Biochemist: Which surface of the target, kinase-associated lipoprotein B from Brevibacillus, does this 86-residue minibinder cover?

Target: MSERSLQLGDIVTVRHRTGEYISEIIELTPSKALVKTLAVLTHPTQGDLHNLYETNVPLFHQRKAMAFLEKVYVPTAVLQPYSGEGVPSYPDSLQQALQKLEEQLRERGDEYANLALHQLTQLREEYFS

Starting binder: GEEFIRRLVRLIIRYKLDVRDDRSEFRNFLDNVYRNIPDIARRAGGNRGRVIRYIAALLRFIEEHDFTYEEAREIERLFYRLILRA

This is the structural model for those sequences.
């Protein structure tokens, strides 16, 4: 049951730009795959991707999770088979991923966390308005 | 200041190159910069109108054109000078 030969239509987990998602493979080559987002497991970090956790950056920018059914090309090597019993609904998964990140930031409690939490407050309004 | 503008122009151009094939991430980044133009102009100092005009021009340029990492260095120098000339 541990066969790891990926095929079109397989459900996978994929880490993409600090976020993590449950996705469906809709195109597959040896080097890259086009995947379609079904659920959010980890919400992207906030701020500059090149200066993670830094507050002294020219722009501390807000980073959205990939939307439901949004497609992106990723390297085939980063795909992992999804072994869960089902795919959670996108809205529930997004809410849970946001809450998890917010909890982590509250525990961190520093200046970076405050800036990141401010961004997540604005995103929450956008996602669930 | 001058260092803030240099860092900002570099960030904008580098982000385009890093996410050029990721339409959603690139669009989200553009929206972030546009949303923050008033604050960017305040932090830049100098002529706010000029900063606003040329940051917007840079954003339109990277939206409309693709370029190499080598070409990016020249684009960075050009826009840095355009934004800071008073």
């Amino acid at each position: 049951m541990s066969e790891r030969s990926l095929q079109l239509g397989d459900i996978v987990t994929v880490r993409h730009r600090t976020g993590e998602y449950i996705s469906e493979i809709i195109e597959l080559t040896p080097s890259k795959a086009l995947v379609k987002t079904l659920a959010v497991l980890t919400h992207p970090t906030q701020g500059d991707l090149h200066n993670l956790y830094e507050t002294n950056v020219p722009l501390f920018h807000q980073r959205k999770a990939m939307a439901f059914l949004e497609k992106v090309y990723v390297p085939t090597a980063v795909l992992q088979p999804y072994s869960g019993e089902g795919v959670p609904s996108y809205p529930d998964s997004l809410q849970q991923a946001l809450q998890k990140l917010e909890e982590q930031l509250r525990e961190r409690g520093d200046e970076y966390a405050n800036l990141a939490l401010h961004q997540l407050t604005q995103l929450r309004e956008e996602y669930f308005s | 200041g001058e260092e803030f503008i240099r860092r900002l122009v570099r960030l904008i151009i580098r982000y385009k190159l890093d996410v050029r094939d990721d339409r959603s991430e690139f669009r989200n980044f553009l929206d972030n910069v546009y949303r923050n133009i008033p604050d960017i102009a305040r932090r830049a100092g100098g002529n706010r109108g000029r900063v606003i005009r040329y940051i917007a021009a840079l954003l339109r340029f990277i939206e409309e054109h693709d370029f190499t990492y080598e070409e990016a260095r020249e684009i960075e120098r050009l826009f840095y000078r355009l934004i800071l000339r008073a």

Structural biologist: Mostly loops. The binder's first two helices lie across the target's nonpolar P58 and L59, the neighboring H50, H61 and Q62, and charged residues including R17, R63 and E70. All structures and effects on binding here are computed from models of the complex, not measured.

Biochemist: The starting binder is our reference until something beats it. What does R14Q in helix 1 do?

Structural biologist: It is predicted to be neutral. Arginine rests against the target's H50, whereas the shorter glutamine finds no lasting partner, so that contact seems dispensable. The reference keeps R14.

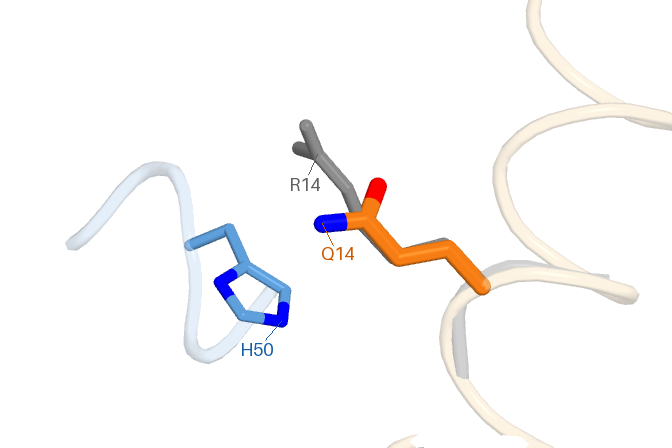
R14Q near target H50, with the old side chain in gray, the new one in orange and target residues in blue. Throughout, dashed lines are the polar contacts of just the one model drawn; only those that persist from model to model count as bonds in the text.

Biochemist: What about N28Q+N32L in helix 2?

Structural biologist: That is a large predicted loss. Both asparagines hydrogen-bond to the backbone of target Q62, with N28 also touching target K64, and N32 target H61 and Q62. Leucine's side chain cannot hydrogen-bond, and glutamine may be too long. However, the altered binder cannot be placed reliably, so its contacts are unknown, and neither change can be singled out.

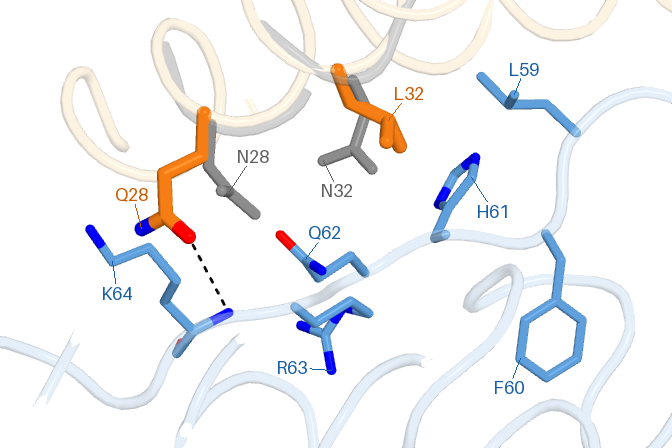
N28Q+N32L beside the target stretch from L59 to K64.

Biochemist: And V19L in helix 1?

Structural biologist: It comes out ahead in the prediction and becomes the reference. Like valine, leucine lies against target R17, while the binder's Y15 gains hydrogen bonds to target D48 and the L49 backbone. The longer side chain may settle this helix into a better position.

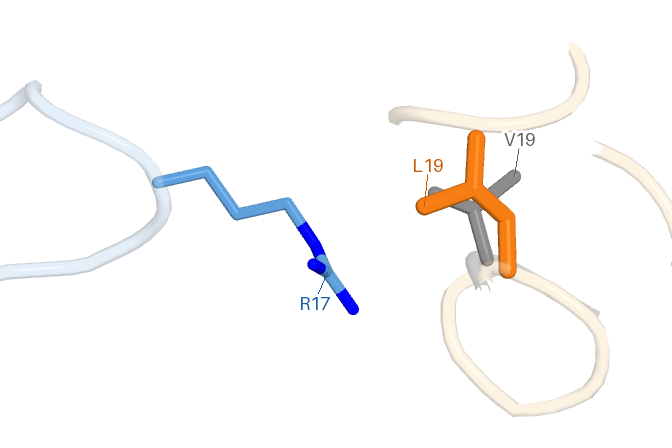
V19L next to target R17.

Biochemist: With L19 in place, how does S24H+E25Q in helix 2 fare?

Structural biologist: It is inferior by the score. Histidine keeps serine's hydrogen bond to target E70 and also reaches M66. Glutamine trades glutamate's salt bridge with target R63, and its contacts with R17 and L49, for a bond to the K64 backbone. The binder's N28 also moves its backbone bond from target Q62 to K64. Losing the charge pair is a plausible cause, though the changes come together.

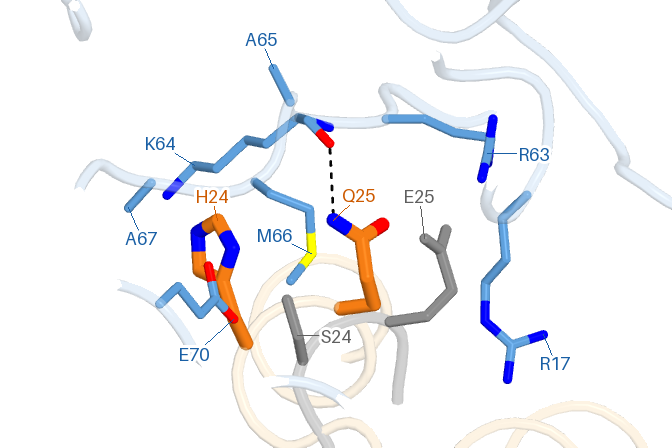
S24H+E25Q among target residues including R17, R63, K64, M66 and E70.

Biochemist: What happens with L8F+N32D, one change in each of those helices?

Structural biologist: A predicted gain, and both are carried forward. Phenylalanine takes over leucine's contact with target P58, and aromatic rings often pair well with proline. Aspartate keeps asparagine's bond to the target's Q62 backbone and adds one to H61, although binder N28 loses its own bond to Q62. Either change could be responsible.

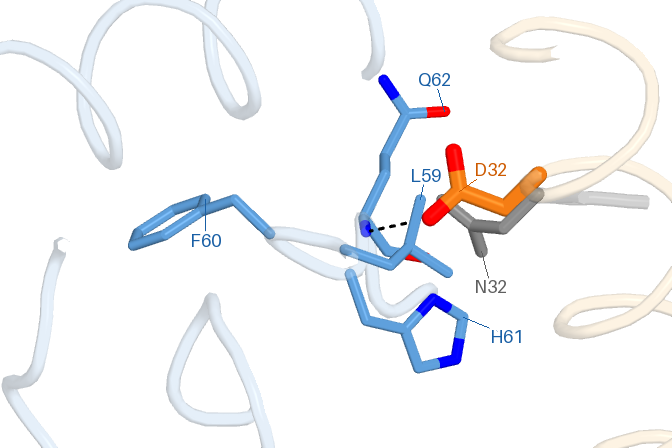
N32D with target L59, F60, H61 and Q62.

Biochemist: How about L11Q+L82R, in helices 1 and 4?

Structural biologist: The design is level by the score, so the reference stands. Leucine 11 touches target P58; glutamine keeps that, reaches L59, and hydrogen-bonds to D48 and the L59 backbone. Elsewhere, binder D32 gains contact with target L59, while binder R43 loses a bond to the target's V57 backbone. Position 82 stays out of the interface. Extra contacts need not bring a net gain.

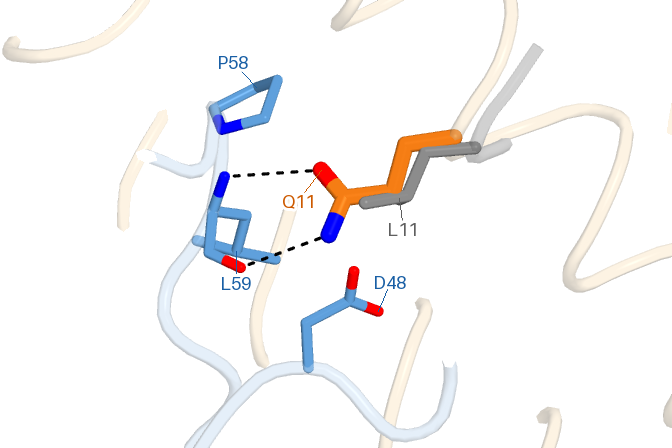
L11Q with target D48, P58 and L59.

Biochemist: And L11E+R43T, in helices 1 and 2?

Structural biologist: It falls far behind in the prediction. Glutamate still touches target P58 and bonds to H50, but puts a negative charge near D48. Threonine loses arginine's bonds to the target backbone at V57 and P58. Binder Y15 also loses its packing against target H61, and binder R35 its bond to Q62. Repulsion and lost anchoring may both contribute.

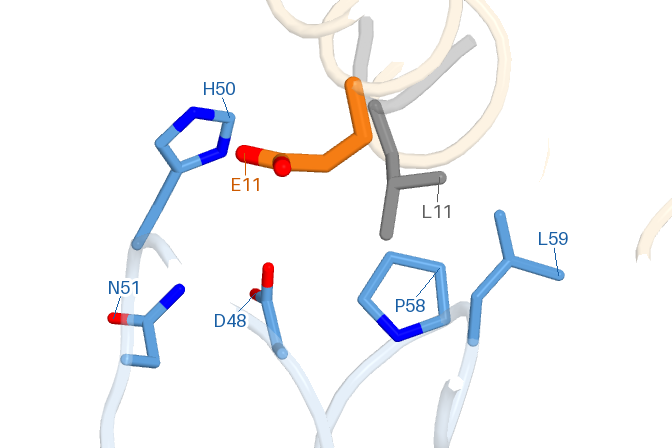
L11E amid target D48, H50, N51, P58 and L59.

Biochemist: What does R35Q in helix 2 do alone?

Structural biologist: It is predicted to be deleterious. Arginine hydrogen-bonds to target Q62, while glutamine makes no persistent contact, probably because it lacks the reach. R35 stays.

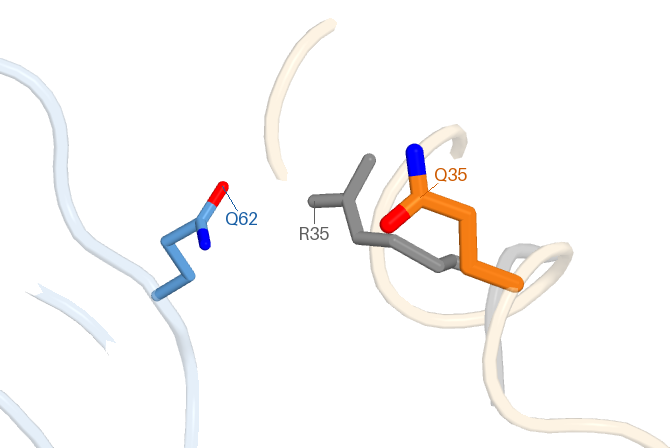
R35Q near target Q62.

Biochemist: What about L11Q+S24G?

Structural biologist: This design is superior by the score and becomes the reference. Glutamine again adds bonds to target D48 and the L59 backbone. Glycine gives up serine's bond to target E70 and only grazes it, while binder L19 gains contact with target L49 and binder E25 bonds to H61. Since L11Q+L82R is neutral, the accompanying change seems to matter, but neither design isolates Q11.

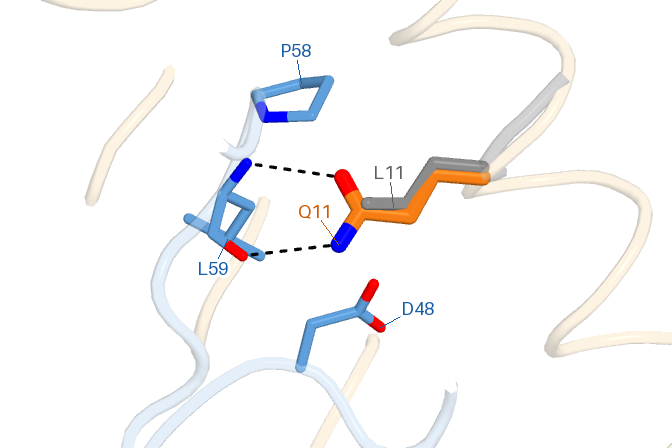
L11Q beside target D48, P58 and L59.

Biochemist: How does L84A in helix 4 compare with that reference?

Structural biologist: It comes out even in the prediction and is not kept. Neither residue holds a contact with the target. Binder D22 comes near the like-charged target E70, at no evident cost.

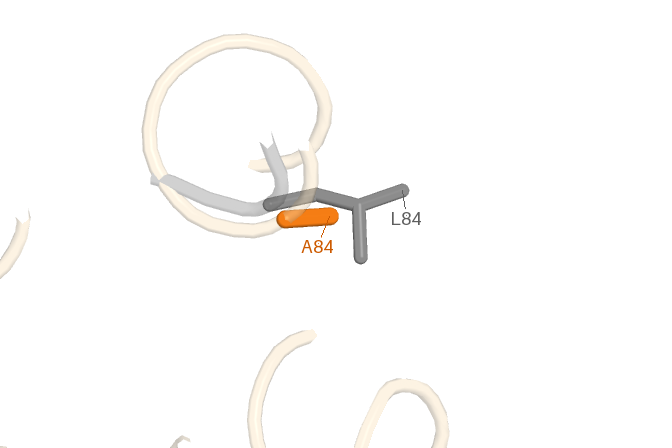
L84A, with no target residue close enough to draw.

Biochemist: And I40L+A72G, in helices 2 and 4?

Structural biologist: No predicted gain or loss. Isoleucine 40 has no stable target partner, and leucine only brushes P58, apparently too lightly to matter. Position 72 is outside the interface either way.

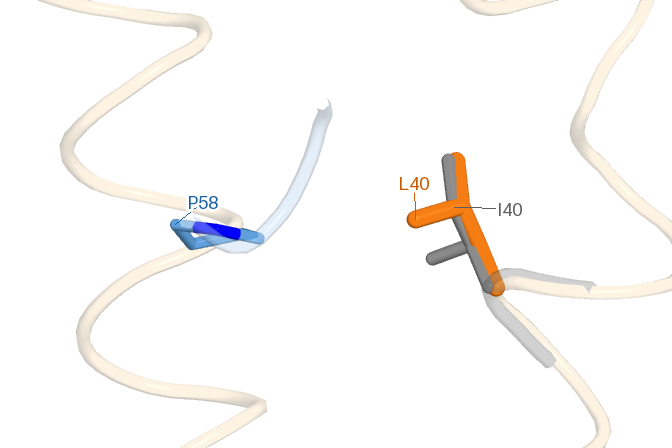
I40L near target P58.

Biochemist: What does N36L in helix 2 give?

Structural biologist: A predicted loss. Both side chains sit against target L59, so leucine might look like the natural match, but binder R35 loses its bond to target Q62. That bond also disappears with R35Q, which suggests an indirect cost through the neighboring residue.

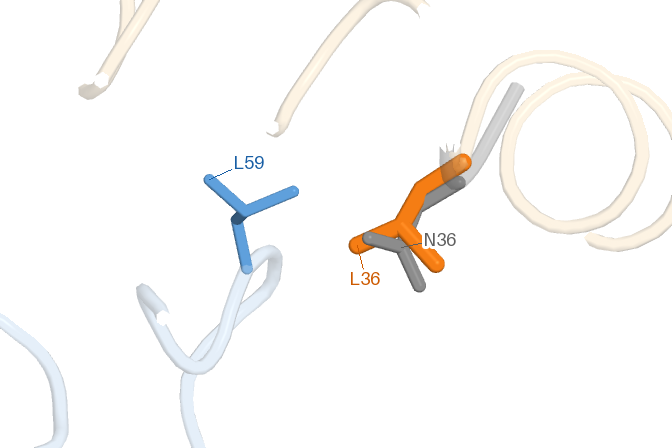
N36L next to target L59.

Biochemist: How about H65N, in a binder loop?

Structural biologist: It ties with the reference by the score. Neither histidine nor asparagine engages the target steadily, which probably explains the indifference.

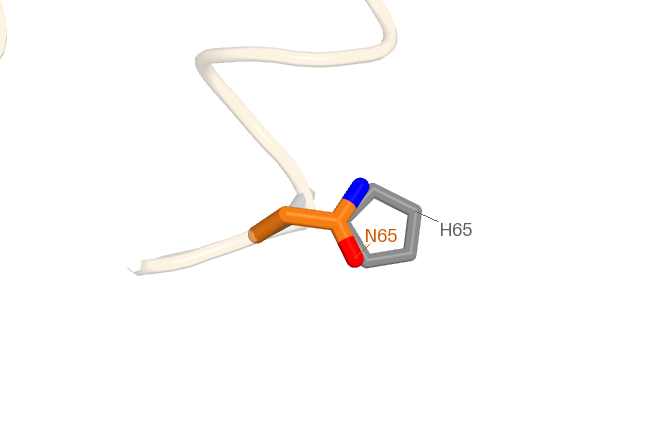
H65N, with no target residue near enough to show.

Biochemist: And Y34R in helix 2?

Structural biologist: The change is predicted to be neutral. Although this helix supplies many contacts, neither tyrosine nor arginine here maintains one. Binder D22 again approaches target E70 without an apparent penalty.

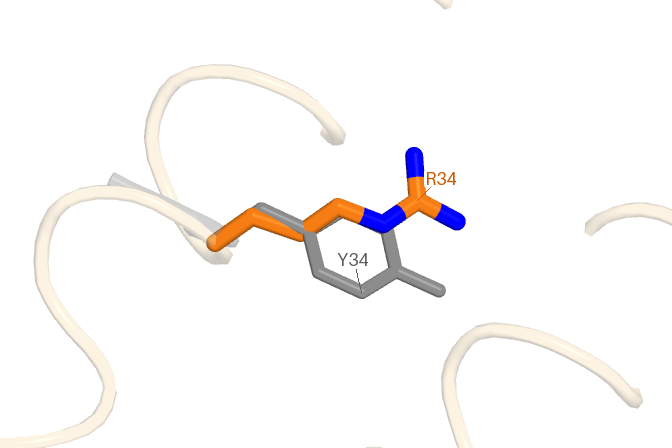
Y34R, with no target residue within drawing range.

Biochemist: What happens with Y54A+A72G, in helices 3 and 4?

Structural biologist: It comes out neither ahead nor behind in the prediction. Both positions lack lasting target contacts before and after. The backbone bond from binder D18 to target R17 disappears, seemingly without consequence.

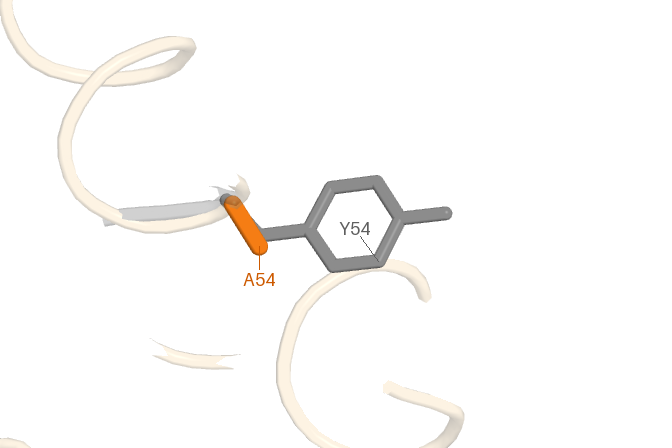
Y54A, with no target residue close enough to appear.

Biochemist: And Y54H+A72G?

Structural biologist: That is about equal by the score, leaving the reference unchanged. Histidine, like tyrosine, forms no steady contact with the target, and neither does glycine 72.

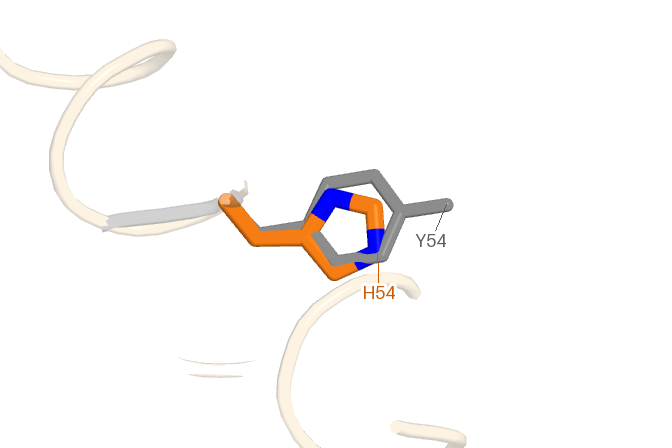
Y54H, with no target residue near enough to draw.

Biochemist: Which design is best overall?

Structural biologist: The one carrying L8F+L11Q+V19L+S24G+N32D. It comes out far ahead of the start in the prediction, and its interface is modelled with confidence.

Its sequence: GEEFIRRFVRQIIRYKLDLRDDRGEFRNFLDDVYRNIPDIARRAGGNRGRVIRYIAALLRFIEEHDFTYEEAREIERLFYRLILRA

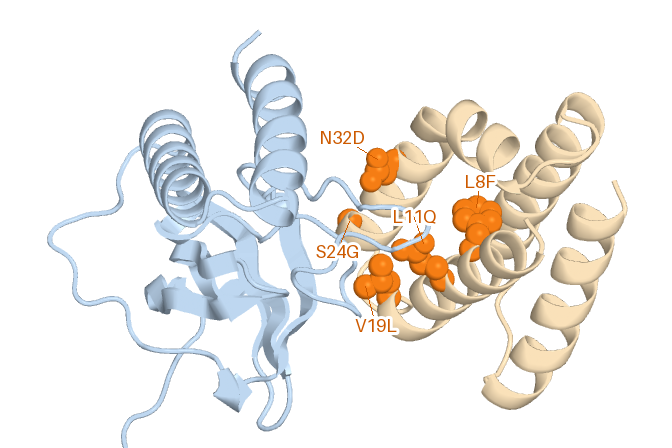
The whole final complex, with the target in pale blue, the binder in pale orange and side chains that differ from the start as orange spheres.

Biochemist: So what does this target want from a binder?

Structural biologist: The predictions favor nonpolar cover for its loops, combined with well-placed polar groups, mostly from helices 1 and 2. Binder F4 and F8 meet target P58, binder F29 and V33 meet L59, and leucine at binder position 19 lies against R17 and L49. V19L is the only change with a predicted gain on its own; the other retained changes come in pairs.

On the polar side, the favored design offers uncharged hydrogen-bond donors, Q11 and Y15, to target D48. Its acidic D22 and E25 pair with target R17 and R63, and its short D32 bonds to target H61 and the Q62 backbone. Long arginines at binder positions 35 and 43 reach target Q62 and the P58 backbone.

The predictions disfavor glutamine at binder position 35 and leucine at 36. With less certainty, because the changes are paired, they also argue against an acid at 11, a neutral residue at 25, glutamine at 28 with leucine at 32, and a short side chain at 43. The changes tried away from the interface make little predicted difference.